# Designing a binder for a short-chain dehydrogenase, one replacement at a time

The target is an NAD(P)-dependent dehydrogenase of the short-subunit alcohol dehydrogenase family, from Pseudomonadota.

Target sequence: MANLAGKVALVTGGGQGVGQGIALALASEGVAVTITGRTLAKVEETARLITERGGKALPLVGNVKDAADLAAMVDQTVTTFGGLDILVNNAQEVPLGKLEDVTDEAFMAGFESGPLATRRLMKLARPHMAARGGGTIFNLCSSAGIRWDMAGYGAYAAVKQAIRSLTRAAAAE

Starting binder: MDFDLEDESFEKETDNGISFSLKRNSDLNPIELFYSADEEDEESIKFFAKIIIEILRQRFEKGKKGFFVNVELVFDDDDDDD

This is the structural model for those sequences.
């Protein structure tokens, strides 16, 4: 059985839902976890749950659409835990609504929080992962509460395909 | 878990409506995980997290460098409940 103890992870959107579940599971395996999100109370709750169970957690408030926040997420993870082995790109703004009704701002927020943030974090994480012999990156596209047969799916579908394409391109490089 | 990352594909559906599949077309392509459950509840999230942990265990056990996973998650209610 491979031992994950001593690995270091950064989980975006880790204050609730799937991101919280991943953060808790990683910590239970001995992984030191940075939990990020926009809501302080949510990321602190995830961190509290981890430390109550004997794990290592670093809660950080940050917006994945903000390049400086992304850099701080990686920098503080490495400073606090000594490296980065696992990146979970989970944070996402979902631009719901009919394609003609979705505002330009909502449309762009979907791309900023998904594909662009994913690209930026992969670039920031790469040198730290290489220094530790390589790492693992999970790029998540959640459809929670959304059915493929619902009107208003088109803008989010575009965001999902962009993330998939970036993951494939990164794997090829 | 019953899957092996070295396999080209793996699919499973549980009795409670959770399903997932893993595909790997070549060593250069990412692993693609599709995960589906009826609801985003604690049980489905925990099961998803176990899959993530097993992928990591197999990745680090085998010693491969650079590993990318694209994950598509679907949490659906029945179409008729809208």
């Amino acid at each position: 059985m491979a031992n994950l103890a001593g690995k270091v992870a950064l989980v975006t959107g880790g204050g609730q839902g799937v991101g919280q579940g991943i953060a808790l599971a990683l910590a239970s395996e001995g992984v030191a976890v940075t939990i990020t999100g926009r809501t302080l109370a949510k990321v602190e709750e995830t961190a509290r749950l981890i430390t109550e169970r004997g794990g290592k957690a670093l809660p950080l408030v940050g917006n994945v659409k903000d390049a400086a926040d992304l850099a701080a997420m990686v920098d503080q993870t490495v400073t606090t835990f000594g490296g980065l082995d696992i990146l979970v790109n989970n944070a996402q703004e979902v631009p719901l609504g009919k394609l003609e009704d979705v505002t330009d701002e909502a449309f762009m927020a979907g791309f900023e929080s998904g594909p662009l943030a994913t690209r930026r974090l992969m670039k920031l994480a790469r040198p730290h992962m290489a220094a530790r012999g390589g790492g693992t990156i999970f790029n998540l596209c959640s459809s929670a509460g959304i059915r493929w047969d619902m009107a208003g799916y088109g803008a989010y579908a575009a965001v999902k395909q962009a993330i998939r394409s970036l993951t494939r391109a990164a794997a090829a490089e | 878990m019953d899957f092996d990352l070295e396999d080209e594909s793996f699919e499973k559906e549980t009795d409670n409506g959770i399903s997932f599949s893993l595909k790997r077309n070549s060593d250069l392509n990412p692993i693609e995980l599709f995960y589906s459950a009826d609801e985003e509840d604690e049980e489905s999230i925990k099961f998803f997290a176990k899959i993530i942990i097993e992928i990591l265990r197999q990745r680090f056990e085998k010693g491969k460098k650079g590993f990318f996973v694209n994950v598509e998650l679907v949490f659906d209610d029945d179409d008729d409940d809208d």

Every structure and every binding outcome below is a computer prediction; none has been measured in the laboratory.

## 1. Asparagine 25 to aspartate, glycine 66 to threonine

Should this pair of replacements, both in binder loops, be avoided?

Result: No, predicted binding improves by a large margin, and the mutant becomes the best design so far.

Glycine 66 has no side chain and only grazes the target's Gly134 and Gly135. Threonine there hydrogen-bonds through its side chain to the backbone of the target's Gly135 and packs against Gly135 and Ile137. Residue 25 has no steady target contact before or after. The new contacts at 66 probably help, but the two replacements were never separated, so the credit stays shared.

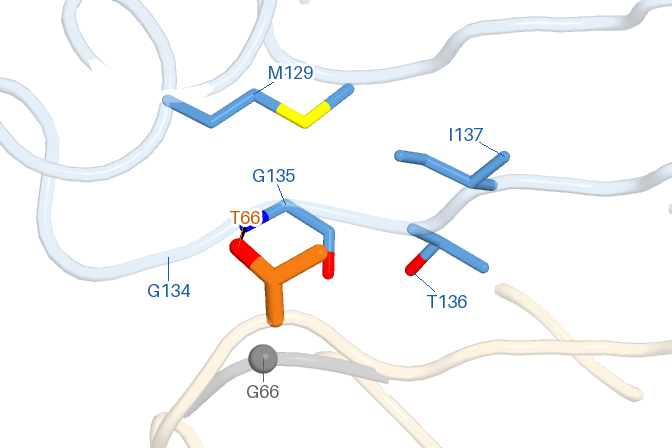
Glycine 66 to threonine, with the old side chain in gray, the new one in orange and the target's residues, including Gly135 and Ile137, in blue. Dashes in these pictures mark polar contacts in a single prediction; some don't hold up in repeat predictions, and the text doesn't count them.

## 2. Leucine 56 to phenylalanine, lysine 64 to serine, aspartate 80 to tyrosine

Evaluate this triple mutant, with changes in the binder's helix 1, a loop and the tail: better binder, worse binder, or equivalent?

Result: Worse binder, by a large predicted margin. The best design so far stays as it was.

The contacts do not readily explain this. Phenylalanine 56 keeps leucine's contacts with the target's Leu4, Ile86, Thr136 and Phe138 and adds Leu26. Serine 64 grazes the same two glycines as lysine did, and tyrosine 80 gains the target's Tyr153. Elsewhere, the binder's Glu32 stops packing on the target's Arg164, and Phe60 loses Thr136. One possibility is that the bulkier ring at 56 strains a crowded site, but no single replacement can be blamed.

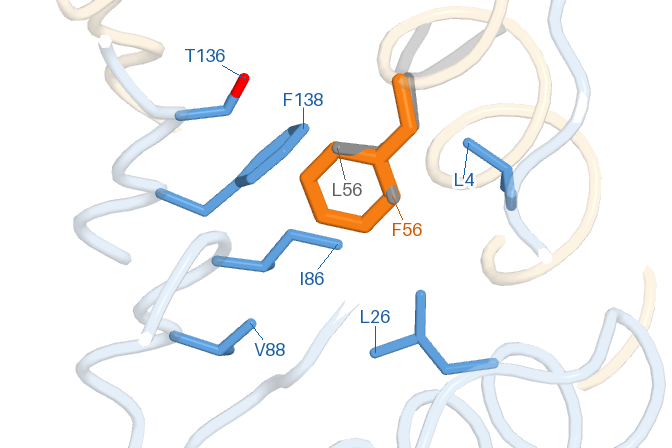
Leucine 56 to phenylalanine, beside the target's Leu4, Leu26, Ile86 and Phe138.

## 3. Aspartate 76 to glutamate

What's the verdict on this replacement, in the loop after the binder's strand 4?

Result: Neutral. Predicted binding is about unchanged, and the best design so far stays.

Aspartate 76 forms a salt bridge with the target's Arg147. Glutamate carries the same charge on a longer side chain, yet the modelled salt bridge disappears, leaving only a light touch on Gly145. Since losing it costs so little, this salt bridge probably contributes little to the predicted binding.

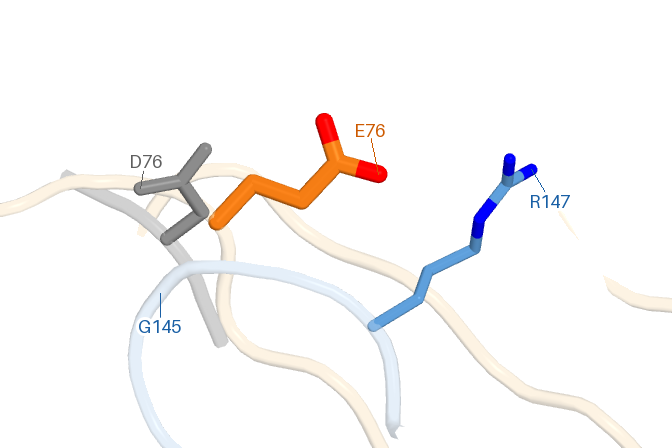
Aspartate 76 to glutamate, near the target's Gly145 and Arg147.

## 4. Asparagine 70 to phenylalanine

Pick the right word for this strand 4 mutant's predicted binding: stronger or weaker?

Result: Neither; about equal. The best design so far is kept.

Asparagine 70 packs on the target's Arg164 and Thr167. Phenylalanine keeps both and also reaches Cys141 and Ile163. That is more contact, but without a predicted gain. Perhaps the extra greasy contact is offset by the loss of a polar group beside an arginine and a threonine.

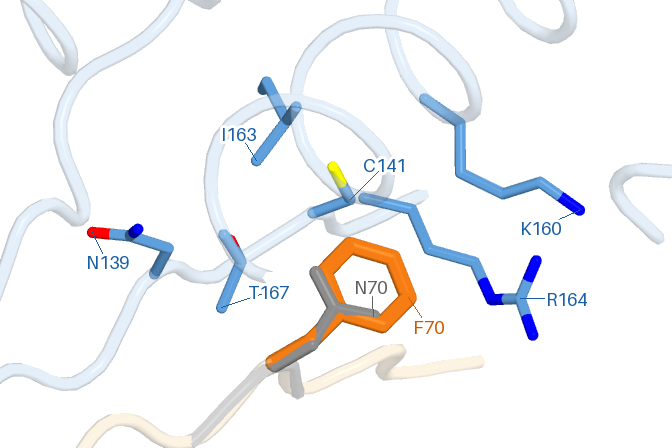
Asparagine 70 to phenylalanine, with the target's Cys141, Ile163, Arg164 and Thr167.

## 5. Isoleucine 53 to valine, asparagine 70 to phenylalanine

Does this double mutant, changed in helix 1 and strand 4 of the binder, hold on to the target more tightly?

Result: Seemingly not; its predicted grip stays similar, so it is not carried forward.

Isoleucine 53 packs on the target's Leu4, Ala25, Leu26 and Glu29. The smaller valine keeps only Ala25 and Glu29. Phenylalanine 70 makes the same added contacts as in the previous mutant. The binder's Leu73 also gains a backbone hydrogen bond to the target's Ser143. The trimmed contact at 53 appears tolerable in this combination.

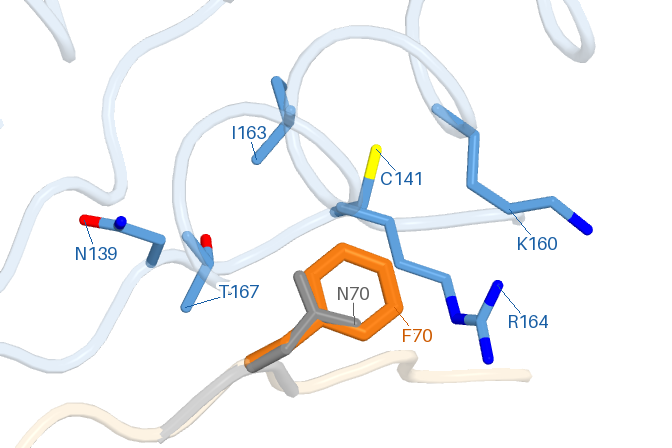
Asparagine 70 to phenylalanine in the double mutant, with the target's Cys141, Ile163, Arg164 and Thr167.

## 6. Leucine 28 to lysine, isoleucine 53 to leucine, phenylalanine 75 to leucine

Should this trio, spread over a loop, helix 1 and strand 4 of the binder, be avoided?

Result: Not necessarily; predicted binding is about the same, and the best design so far stands.

Residue 28 only brushes the target's Ala171, as leucine or as lysine. Leucine 53 keeps Ala25, Leu26 and Glu29 of the target but drops Leu4. At 75, the smaller leucine loses most of phenylalanine's packing on the target's Val18. These are modest losses at greasy spots, and the side chains remain hydrophobic at 53 and 75, which may be why little changes.

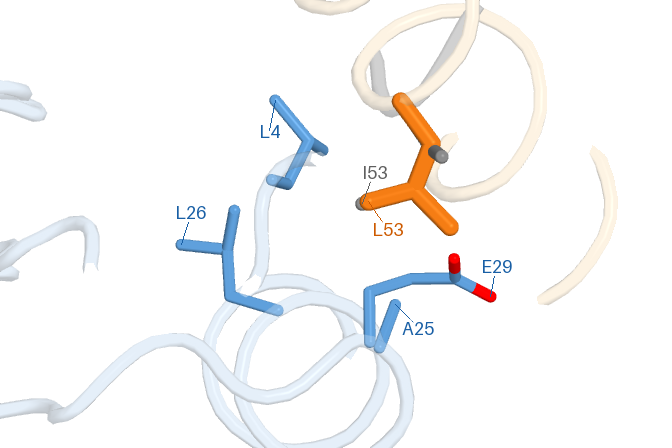
Isoleucine 53 to leucine, against the target's Leu4, Ala25, Leu26 and Glu29.

## 7. Valine 74 to tyrosine

Evaluate this strand 4 replacement: better binder, worse binder, or equivalent?

Result: Equivalent, as far as the prediction can tell. The best design so far does not change.

Valine 74 lightly touches the target's Ser143 and Arg147. The larger tyrosine packs properly on Ser143, while the binder's Phe60 loses its contact with the target's Thr136. One small gain and one small loss may simply balance.

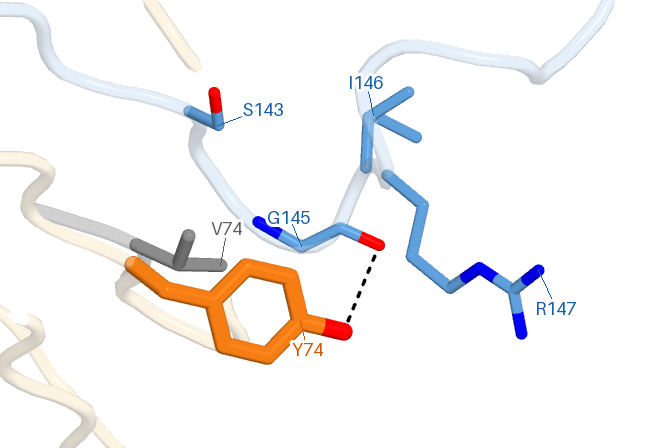
Valine 74 to tyrosine, near the target's Ser143 and Arg147.

## 8. Phenylalanine 68 to tyrosine

What's the verdict on this replacement, in the middle of the binder's strand 4?

Result: Favourable: predicted binding improves, and this mutant becomes the best design so far.

Both rings pack on the target's Met122, Ile137, Ala170 and Ala171. Tyrosine keeps the aromatic face and adds a hydroxyl, for which no new target contact is listed. Two contacts elsewhere even vanish: the binder's Pro30 with Thr167, and Phe60 with Thr136. The contacts therefore don't account for the gain, though the change is isolated, so the credit belongs to tyrosine 68.

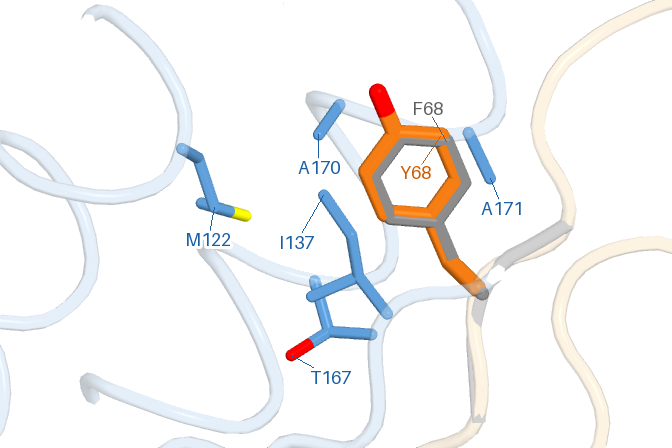
Phenylalanine 68 to tyrosine, over the target's Met122, Ile137, Ala170 and Ala171.

## 9. Arginine 57 to leucine, glutamate 61 to tryptophan, valine 69 to tryptophan

Pick the right word for this triple mutant's predicted binding, with two changes in helix 1 and one in strand 4: stronger or weaker?

Result: Weaker, by a large margin. The best design so far is retained.

Valine 69 pairs with the target's Ile137 and Asn139 through backbone hydrogen bonds and packs on Phe138. Tryptophan there loses all of this, and the whole binder shifts in the model. Glutamate 61 also gives up a hydrogen bond to the backbone of the target's Ala2, and the binder's Arg59 loses its hydrogen bonds to Gly135 and Thr136. Tryptophan 69 is probably too bulky for this paired strand, but the three changes came together.

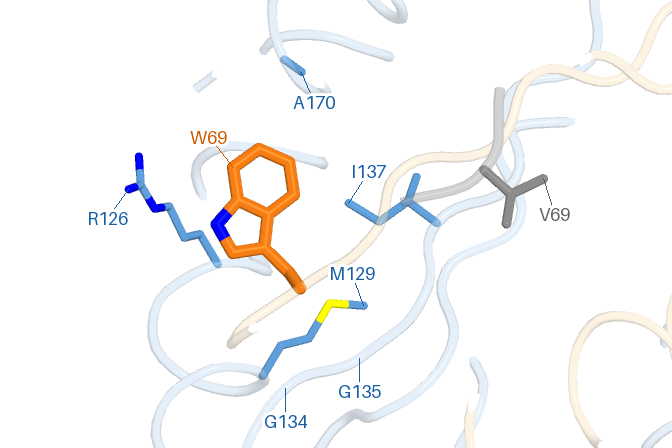
Valine 69 to tryptophan, with the old binder laid onto the new pose, near the target's Gly135 and Ile137.

## 10. Phenylalanine 67 to leucine, asparagine 70 to phenylalanine

Does this double mutant, with both changes in strand 4, hold on to the target more tightly?

Result: Seemingly not; its predicted grip stays similar, and the best design so far remains.

Leucine 67 keeps everything phenylalanine had: backbone hydrogen bonds with the target's Gly135 and Ile137, and packing on Thr136. Phenylalanine 70 again adds Cys141 and Ile163 to Arg164 and Thr167. At 67 the backbone pairing survives the change of side chain, which may be why a smaller hydrophobic residue serves as well.

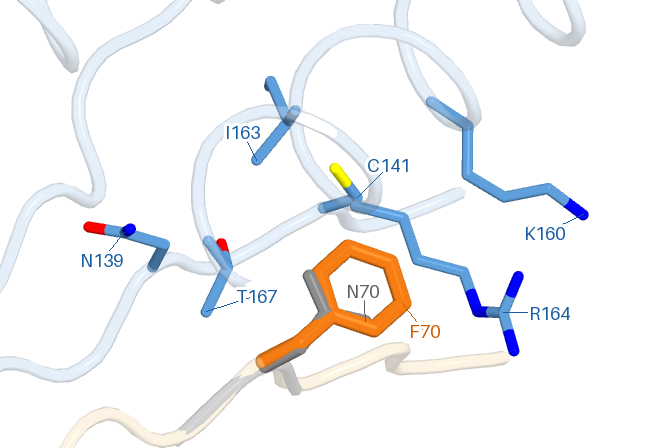
Asparagine 70 to phenylalanine alongside the change at 67, with the target's Cys141, Ile163, Arg164 and Thr167.

## 11. Valine 69 to isoleucine

Should this strand 4 replacement be avoided?

Result: Not necessarily; the prediction is neutral, and the best design so far is unchanged.

Isoleucine keeps valine's backbone hydrogen bonds with the target's Ile137 and Asn139, and its packing on Phe138. The two side chains are both greasy and differ little in size, so a similar outcome is reasonable.

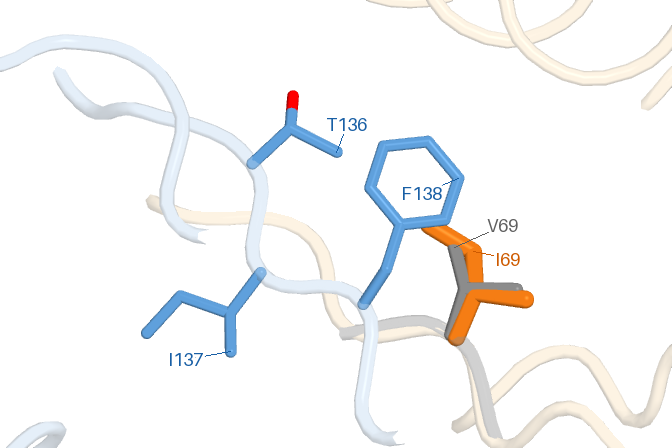
Valine 69 to isoleucine, beside the target's Ile137 and Phe138.

## 12. Leucine 56 to tyrosine, arginine 59 to glutamate, asparagine 70 to serine

Evaluate this triple mutant, changed twice in helix 1 and once in strand 4: better binder, worse binder, or equivalent?

Result: Worse binder, with a large predicted drop. The best design so far holds its place.

Tyrosine 56 keeps the target's Leu4, Ile86 and Thr136 but loses Phe138. Arginine 59 hydrogen-bonds to Thr136 and to the backbone of Gly135; glutamate, with the opposite charge, makes no steady contact. Serine 70 keeps Thr167 but loses Arg164. Losing the arginine's hydrogen bonds is a plausible main cost, though the three effects can't be separated.

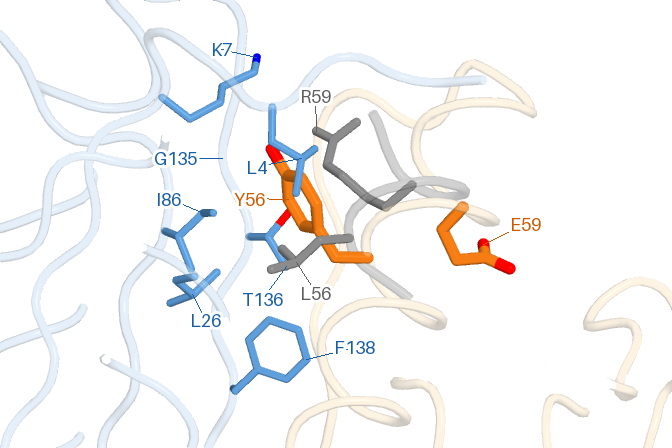
Leucine 56 to tyrosine and arginine 59 to glutamate, near the target's Leu4, Ile86, Gly135, Thr136 and Phe138.

## 13. Isoleucine 52 to valine

What's the verdict on this helix 1 replacement?

Result: Neutral. Predicted binding is about the same, and the best design so far stays.

Both side chains pack on the target's Phe138. Valine is slightly smaller but just as hydrophobic in character, which seems to be enough here.

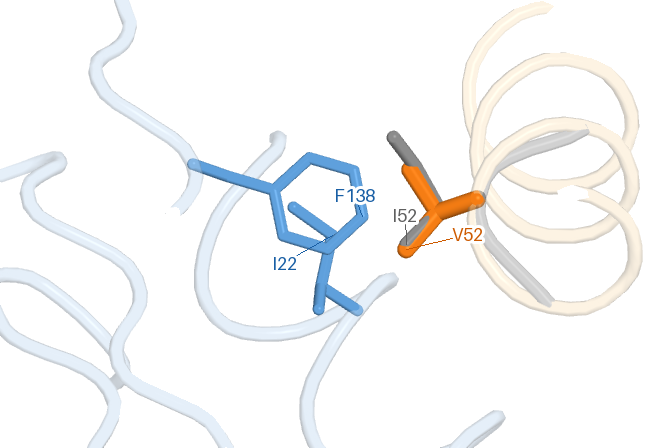
Isoleucine 52 to valine, against the target's Phe138, with Ile22 nearby.

## 14. Proline 30 to phenylalanine, alanine 49 to serine, lysine 64 to glycine

Pick the right word for this triple mutant's predicted binding, with changes in strand 3, helix 1 and a loop: stronger or weaker?

Result: Stronger. It becomes the best design so far.

Proline 30 packs on the target's Arg168 and Ala171; phenylalanine keeps Arg168 and trades Ala171 for Thr167. Alanine 49 only skims the helix at Gly21, whereas serine hydrogen-bonds to Gly21's backbone. Residue 64 touches the target lightly either way. The binder's Leu28 now packs on Arg168 and Ala172, while Glu32 loses its salt bridge with Arg168. Serine's new hydrogen bond may help, but the gain belongs to the trio.

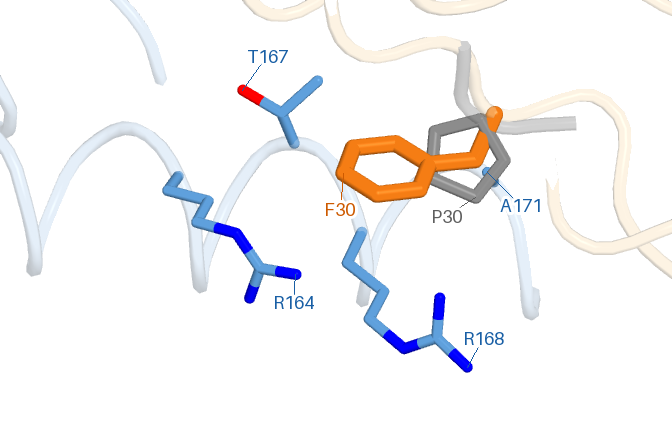
Proline 30 to phenylalanine, with the target's Thr167, Arg168 and Ala171.

## 15. Phenylalanine 48 to isoleucine

Does this helix 1 mutant hold on to the target more tightly?

Result: Seemingly not; its predicted grip stays similar, so the best design so far is kept.

Phenylalanine 48 packs on the target's Val18, Ile22 and Leu140. The smaller isoleucine barely reaches Val18, and the binder's Leu73 loses Leu140. In exchange, the binder's Ser49 hydrogen-bonds to the backbone of Ile22, and Ile52 packs on Ile22. These new contacts may make up for the lost ring.

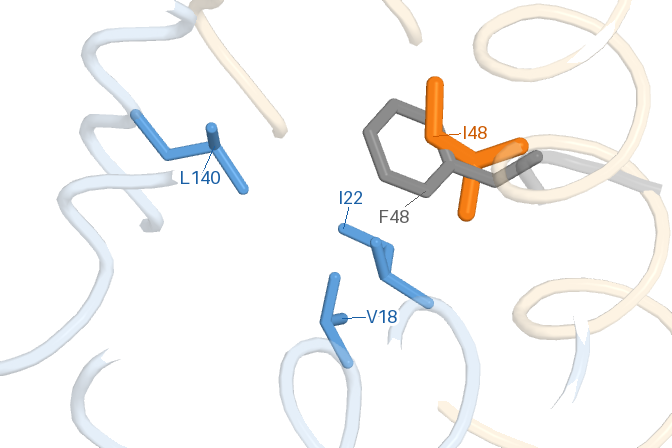
Phenylalanine 48 to isoleucine, near the target's Val18, Ile22 and Leu140.

## 16. Aspartate 25 to glutamate, asparagine 29 to proline

Should this pair of loop replacements be avoided?

Result: Not necessarily; predicted binding is about equal, and the best design so far is not replaced.

Aspartate 25 forms a salt bridge with the target's Arg168, and the longer glutamate bridges both Arg164 and Arg168. Proline 29 packs on Ala171, which asparagine merely brushes. Against this, the binder's Arg59 loses its hydrogen bond to the backbone of Gly134, which may offset the gains.

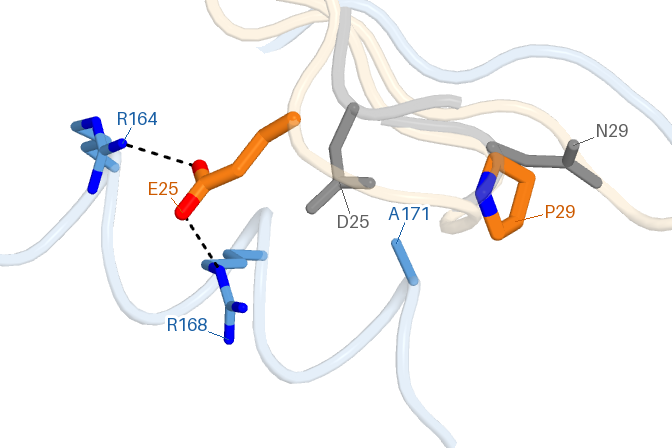
Aspartate 25 to glutamate and asparagine 29 to proline, with the target's Arg164, Arg168 and Ala171.

## The final design

The overall best is the mutant from trial 14, predicted to bind far better than the start. It carries aspartate 25, phenylalanine 30, serine 49, glycine 64, threonine 66 and tyrosine 68.

Final binder: MDFDLEDESFEKETDNGISFSLKRDSDLNFIELFYSADEEDEESIKFFSKIIIEILRQRFEKGGKTFYVNVELVFDDDDDDD

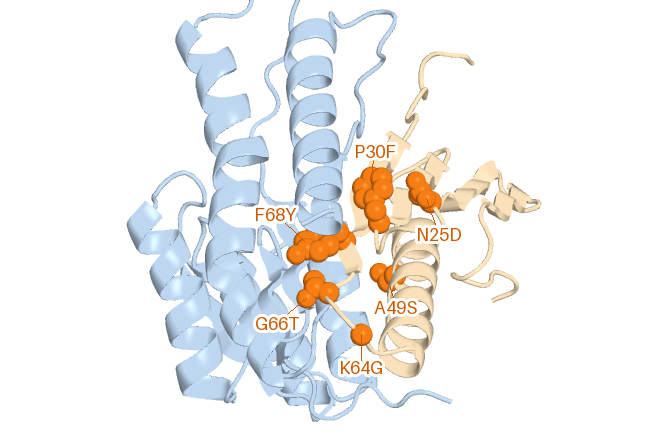
The whole final complex, with the target in pale blue, the binder in pale orange and the side chains that differ from the start as orange spheres.

## What this target wants from a binder

The predictions favor a greasy helix 1 set beside a strand that pairs with the target. On the helix, positions 48, 52 and 53 need hydrophobic side chains, but their exact shape seems flexible. Position 56 is best left as leucine: both mutants with an aromatic there fared much worse, though other changes came along. Arginine 59 is worth keeping for its hydrogen bonds, and serine 49 is a promising polar touch.

On strand 4, the backbone pairing with the target's Gly135 to Gly145 stretch matters most. Position 69 accepts valine or isoleucine, while tryptophan is a risk. Tyrosine at 68 is the clearest single improvement. Position 70 tolerates phenylalanine, but its extra contacts bring no predicted gain. Threonine at 66 looks useful, with its credit shared.

Near the target's Arg164 and Arg168, acidic residues at 25 and 32 suit the positive charge, although a second salt bridge from 25 brought no overall gain. Above all, avoid bulk in the paired strand and negative charge at 59, and don't assume that more contact means tighter predicted binding.